The target was a lysozyme from Nostocales.

Target sequence: MWGSTIKEDGSKWQLGDRITQERADKLLISQLGARYMRDLEQSVPFWEQMNEYQKGALLSFGYNLGSKFMTEGDFDSIRRILKNKQWEELPEILSLYRNPGTHVELGLKRRRYAEGLVWLGVSVEEAYRKAMAIAQISDRLSNTFQLQR

Starting minibinder: MKLSPEEERKARKIALVLKLILEEVKDYLERKNGGGGPPVPELDKFLDFEGFIDMSPEERAEFIKAILDFLKENLPPEVYEEVVEFLKDLIQ

Modelled complex:
């Protein structure tokens, strides 16, 4: 450990500076989450009636595709069901936003289904575990076609 | 006869997992048929998300059984067994 390494301002670098840097990084991540949450709170109708799972699902969607999806971009279907409070339709509507025909479609499809499960009250950990297991099944199916026999 | 909110949420979880699996299977079968072949009409019937929710418990059981029979005929046996294992966990 160096108690005498000099920083640009003339002060000594110490172990406490590393811990402070780590806390600053966590604070930055928390502030980004808070900003996305505020955007959703301000734009998503009936937000205060949603439980933590429902809010988490929309937050994940907004992190991926933009937290202003109620006002910007091409999101007519999800806007309609949220404005009309057709919450039972949300898991199916989420699956529309997977960039069909692109190389990222499979990854987005799985993420949208995981978000749908979270919306329905499945824990985030379990929802993503199910999505990963389905990815393994999908890989086997693709390789079966290639493997002959 | 409307489902209770809890029963409806369970049915929607089952439907969502079935839809995920069936869409992966649809991609597989379309590739097996040369990628540009006709749709698999049986899968389109199974992908009706709202129809599943409106079924009685007995109708859902028969619907799930029809899906499993279709998958058994069209998937490699080892993949079929993985799908069955998934659905058992979810249905419980």
């Amino acid at each position: 450990m160096w108690g005498s390494t000099i920083k640009e301002d003339g002060s000594k670098w110490q172990l406490g500076d590393r811990i402070t840097q780590e806390r600053a990084d966590k604070l930055l991540i928390s502030q980004l989450g808070a900003r996305y949450m505020r955007d959703l709170e301000q734009s998503v109708p009936f937000w205060e009636q949603m439980n933590e799972y429902q809010k988490g699902a929309l937050l994940s969607f907004g992190y991926n595709l933009g937290s202003k999806f109620m006002t910007e971009g091409d999101f007519d279907s999800i806007r309609r069901i949220l404005k009309n409070k057709q919450w039972e339709e949300l898991p199916e509507i989420l699956s529309l936003y997977r960039n069909p025909g692109t190389h990222v479609e499979l990854g987005l499809k799985r993420r949208r289904y995981a978000e749908g499960l979270v919306w329905l009250g499945v824990s985030v950990e379990e929802a993503y575990r199910k999505a990963m297991a389905i990815a393994q099944i999908s890989d086997r199916l693709s390789n079966t076609f290639q493997l002959q026999r | 006869m409307k489902l209770s909110p809890e029963e409806e949420r369970k049915a929607r979880k089952i439907a969502l997992v079935l839809k995920l699996i069936l869409e992966e299977v649809k991609d597989y079968l379309e590739r097996k048929n040369g990628g540009g072949g006709p749709p698999v009409p049986e899968l389109d019937k199974f992908l009706d998300f709202e129809g599943f929710i409106d079924m009685s418990p007995e109708e859902r059981a028969e619907f799930i059984k029809a899906i499993l029979d279709f998958l058994k005929e069209n998937l490699p046996p080892e993949v079929y067994e993985e799908v069955v294992e998934f659905l058992k966990d979810l249905i419980q």

All structures and binding outcomes here came from computed predictions, not measurements.

## Mutant 1: E23->K

In the starting design, our first baseline, E23 on the binder's first helix formed a salt bridge with the target's R98 and a hydrogen bond to its Y113. The E23->K mutant's affinity was estimated to be far higher than the baseline's.

The lysine bridged to the target's E92 instead, while the binder's E24 picked up a hydrogen bond to Y113. Reversing the charge probably suited E92 and relieved an acidic stretch of the binder that included E24 and D27. The edit was carried forward.

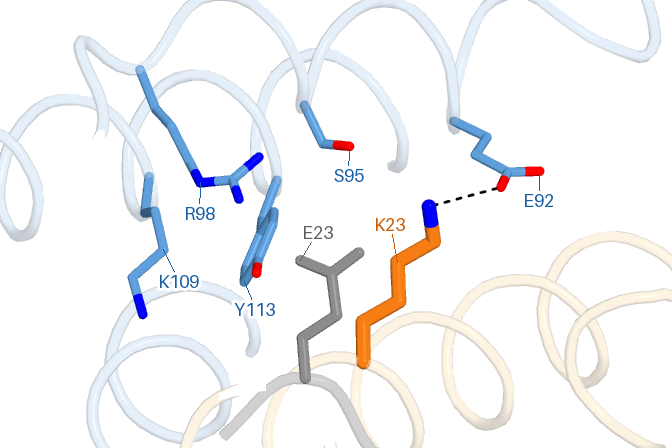
The E23->K edit, old side chain in gray and new in orange, with target residues including E92, R98 and Y113 in blue. Throughout, dashed lines are the polar contacts of just the one model drawn; the text follows the consensus of the predictions, so the two can differ.

## Mutant 2: K19->F

One helical turn earlier, the binder's K19 also paired with the target's E92. The predicted consequence of K19->F was weakened binding.

The ring rested against E92 but could not complement its charge, and the binder's K23 lost its bridge there too. With both ion pairs gone, the carboxylate was presumably poorly satisfied. K19 stayed.

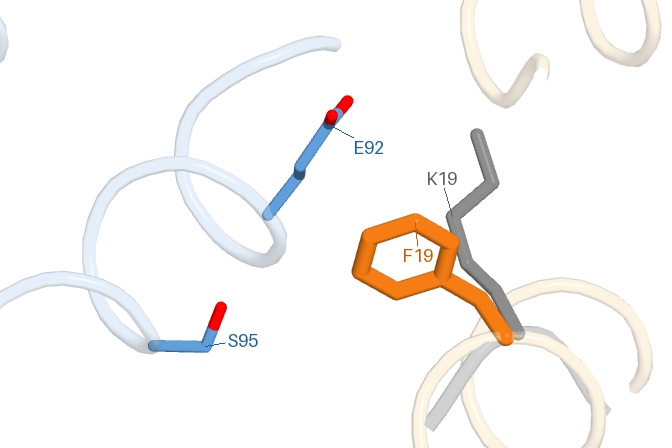
The K19->F edit beside target residues E92 and S95.

## Mutant 3: L16->A

L16, also on the binder's first helix, nestled among the target's P91, G116, L117 and L120. What L16->A did to modelled binding was weaken it.

Alanine reached only P91, probably leaving this hydrophobic patch underfilled. Farther along, the binder's I21 lost touch with the target's I134 and I137. The leucine was retained.

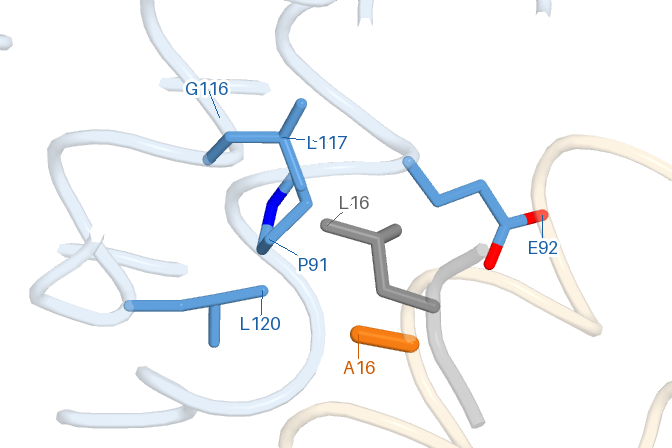
The L16->A edit with target residues P91, G116, L117 and L120.

## Mutant 4: E24->M

The binder's E24 formed a salt bridge with the target's K109 and hydrogen bonds to Y113 and the backbone of S138, while lying against I134, A135 and I137. The E24->M mutant's affinity was estimated to be far below the baseline's.

The binder could not be placed reliably, so there were no new contacts to interpret. Methionine has comparable reach but no carboxylate, which suggested that length alone was not enough. The baseline stood.

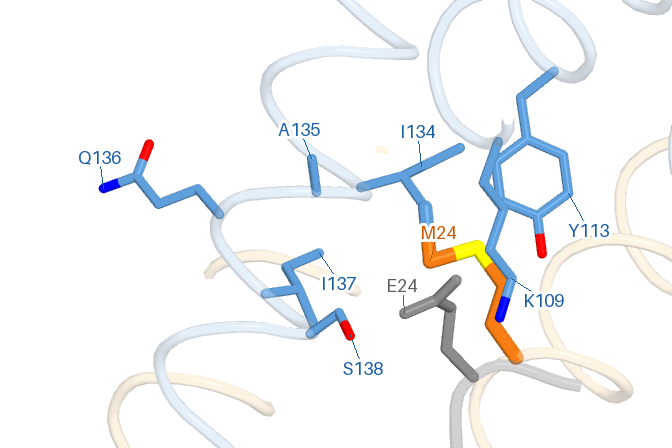
The E24->M edit with target residues including K109, Y113 and S138.

## Mutant 5: E24->A

This edit trimmed the same glutamate, with its links to the target's K109, Y113 and S138, to a methyl group. The computed consequence was greatly weakened binding.

Alanine touched only S138, and the binder shifted, its K13 leaving the target's L120 and V122. The glutamate's polar network probably helped hold the whole helix in position, and E24 stayed.

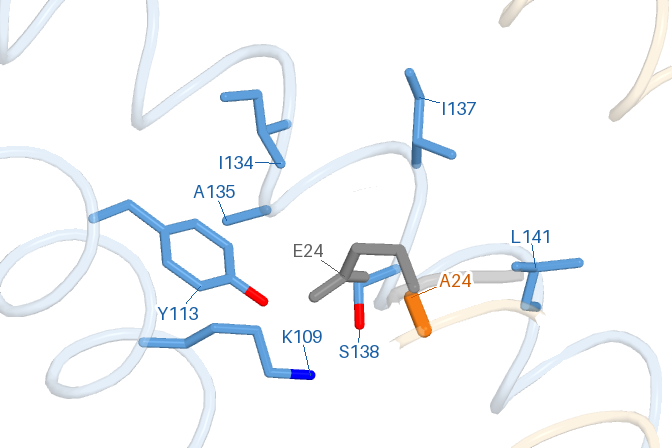
The E24->A edit with target residues including K109, Y113 and S138.

## Mutant 6: L16->D

Here an acid replaced the binder's leucine amid the target's P91, G116, L117 and L120. What L16->D did to predicted binding was weaken it.

Aspartate retained only L120, the binder moved, and its E24 lost the bridge to the target's K109. Like alanine, aspartate lacked the nonpolar bulk this patch seemed to need, and burying its charge would add a further cost. The edit was dropped.

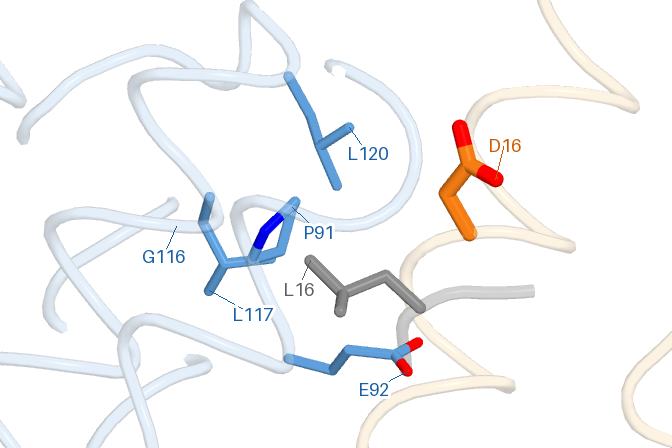
The L16->D edit with target residues P91, G116, L117 and L120.

## Mutant 7: D27->N

D27, farther along the binder's first helix, only grazed the target's R98 and S138. The D27->N mutant's affinity was estimated to be close to the baseline's.

Asparagine still brushed S138. The charge apparently contributed little at this peripheral position, and the baseline kept D27.

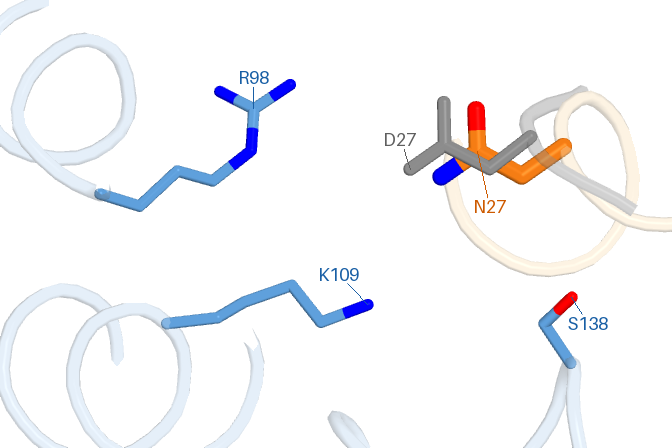
The D27->N edit with target residues R98, K109 and S138.

## Mutant 8: K13->I

Near the start of that helix, the binder's K13 lay against the target's L120 and V122. The predicted consequence of K13->I was strengthened binding.

Isoleucine kept both partners, and the binder's R9 gained contact with L120. A branched hydrocarbon probably suited these nonpolar neighbours better than a flexible, charged lysine. This mutant, carrying K23 and I13, became the baseline.

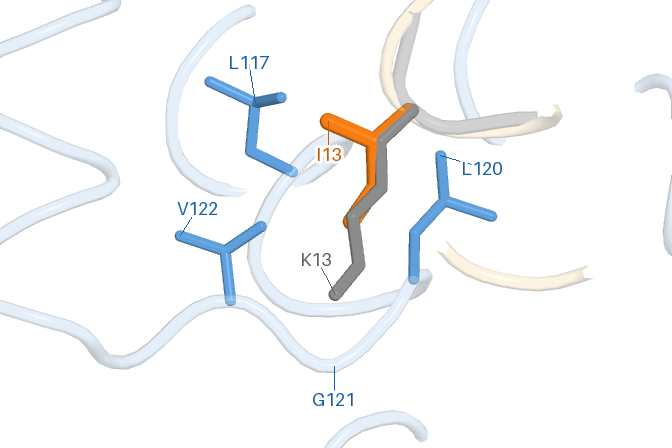
The K13->I edit with target residues including L120 and V122.

## Mutant 9: I21->M

From the middle of the first helix, the binder's I21 met the target's I134 and I137. What I21->M did to computed binding was weaken it.

Methionine touched the same residues, so its own contacts did not explain the loss. The binder's E24 did lose contact with the target's A135 and traded its hydrogen bond to the S138 backbone for one to the side chain, hinting at a subtly disturbed fit. I21 was retained.

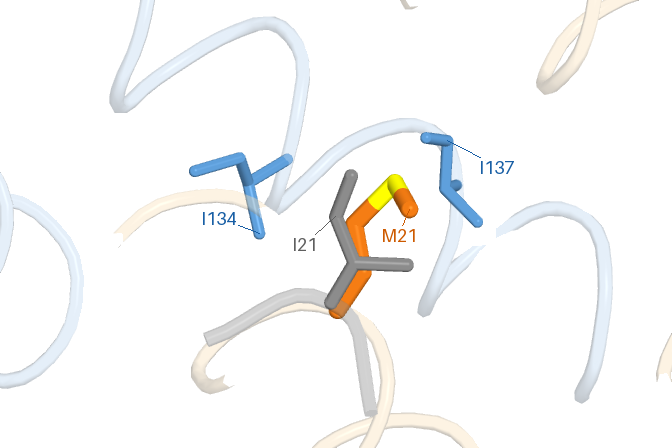
The I21->M edit with target residues I134 and I137.

## Mutant 10: E24->H

In the current baseline, the binder's E24 still linked the target's K109, Y113 and S138 backbone and lay along I134, A135 and I137. The E24->H mutant's affinity was estimated to be lower than the baseline's.

Histidine hydrogen-bonded to Y113 and S138 and touched K109, but lost the salt bridge, the backbone bond and the nonpolar contacts. Hydrogen bonding alone seemed an incomplete substitute for glutamate's charge and shape, and the edit was not kept.

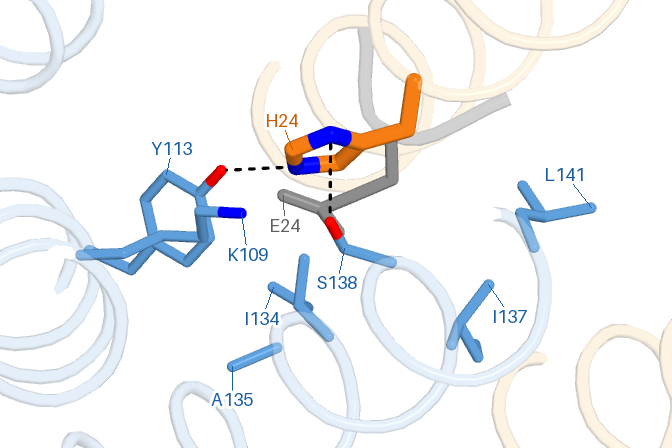
The E24->H edit with target residues including K109, Y113 and S138.

## Mutant 11: E24->Y

Tyrosine next took the place of the binder's glutamate among the target's K109, Y113 and S138. The modelled consequence was severely weakened binding.

No trustworthy arrangement of the complex emerged. The large neutral ring could not supply the ion pair and may also have crowded the site. The baseline was unchanged.

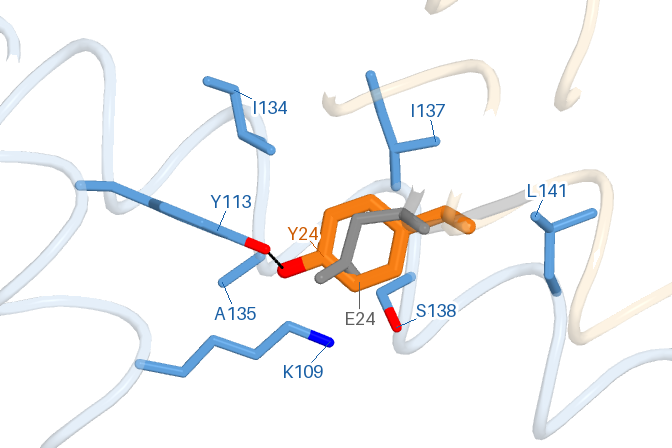
The E24->Y edit with target residues including K109, Y113 and I134.

## Mutant 12: F86->I

On the binder's fourth helix, F86 leaned against the target's K130, A133 and I134. What F86->I did to predicted binding was strengthen it.

Isoleucine kept A133 and I134, and its backbone formed a hydrogen bond to K130. The binder's E24 also gained a bond to the target's S138 side chain, while the binder's R31 lost one there. The smaller residue may have let the helices settle together more comfortably. I86 joined K23 and I13 in the baseline.

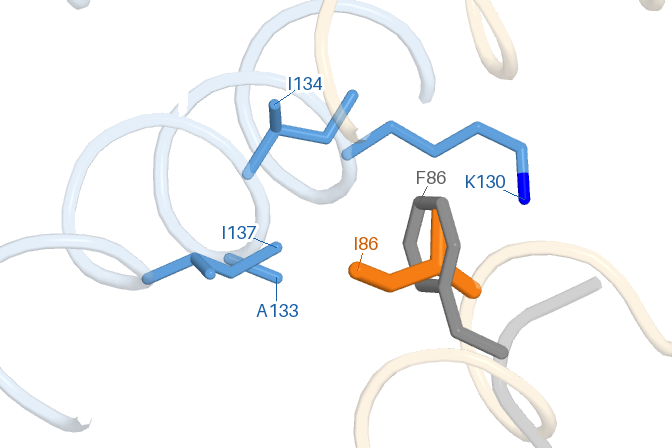
The F86->I edit with target residues K130, A133, I134 and I137.

## Mutant 13: E24->A

Alanine was tried again on this baseline, where the binder's E24 bonded to the target's K109, Y113 and both the side chain and backbone of S138. The mutant's affinity was estimated to be lower than the baseline's.

Again alanine touched only S138, and the binder's I21 lost the target's I134 and I137. The penalty was milder than before, perhaps because I13 and I86 steadied the interface, but glutamate remained.

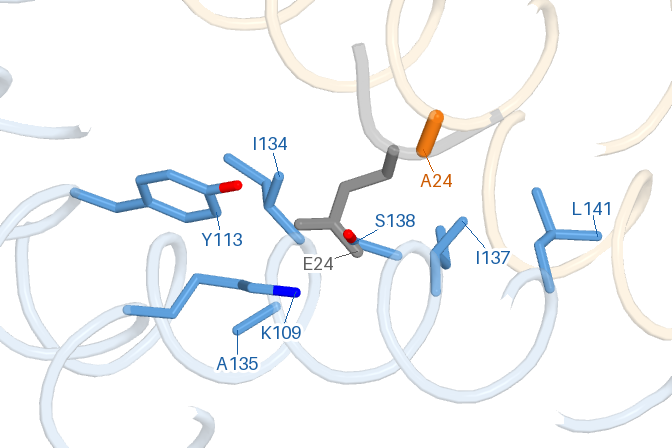
The E24->A edit with target residues including K109, I134 and S138.

## Mutant 14: V25->I

V25, on the binder's first helix, made only glancing contact with the target's I137 and L141. The computed consequence of V25->I was essentially preserved binding.

Isoleucine skimmed the same residues, its extra carbon apparently burying little more surface. The baseline kept valine.

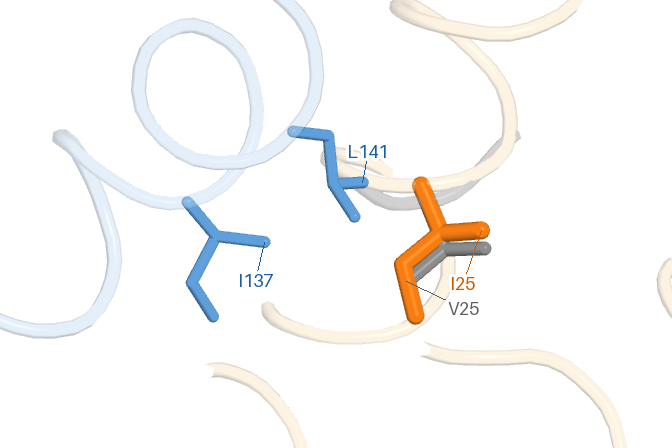
The V25->I edit with target residues I137 and L141.

## Mutant 15: G51->R

G51 sat in a binder loop with no persistent contact with the target. The G51->R edit left predicted binding about as it was.

Arginine found no lasting partner either, probably because it lay too far from the interface. It was not carried forward.

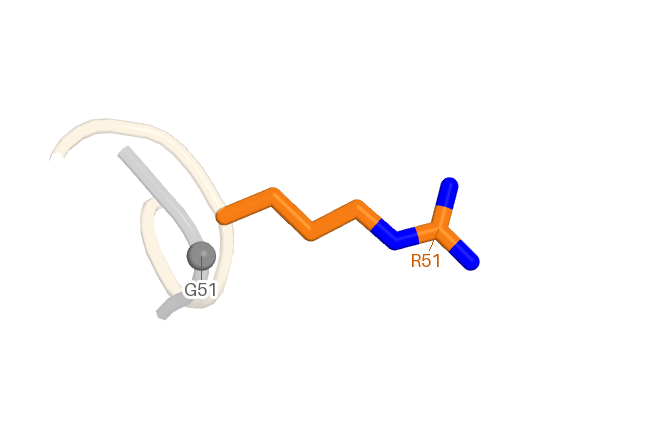
The G51->R edit, with no target residue near enough to be drawn.

## What the target wanted

The best design was mutant 12, combining E23->K, K13->I and F86->I, and it was predicted to bind far better than the start.

Final sequence: MKLSPEEERKARIIALVLKLILKEVKDYLERKNGGGGPPVPELDKFLDFEGFIDMSPEERAEFIKAILDFLKENLPPEVYEEVVEILKDLIQ

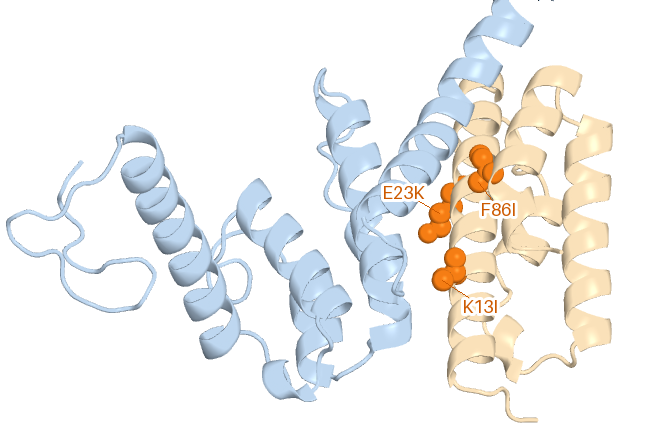
The final complex, target in pale blue and binder in pale orange, with side chains that differ from the start as orange spheres.

The predictions favored an interface carried mainly by the binder's first helix. They preferred glutamate at 24, tying together the target's K109, Y113 and S138, over every replacement tried, and lysines at 19 and 23 facing the target's E92.

Around these charges they favored aliphatic side chains: isoleucine at 13 against the target's L120 and V122, leucine at 16 in the patch from P91 to L120, isoleucine at 21 against I134 and I137, and isoleucine at 86 against A133 and I134. The binder's Y28, L75, P76 and V79 gathered around the target's L141, though their importance went untested.

The predictions argued against losing the carboxylate at 24, an acid at 23, phenylalanine at 19, a small or acidic residue at 16, and methionine at 21. The edits tried at the marginal positions 25 and 27, and at the remote 51, offered no expected gain.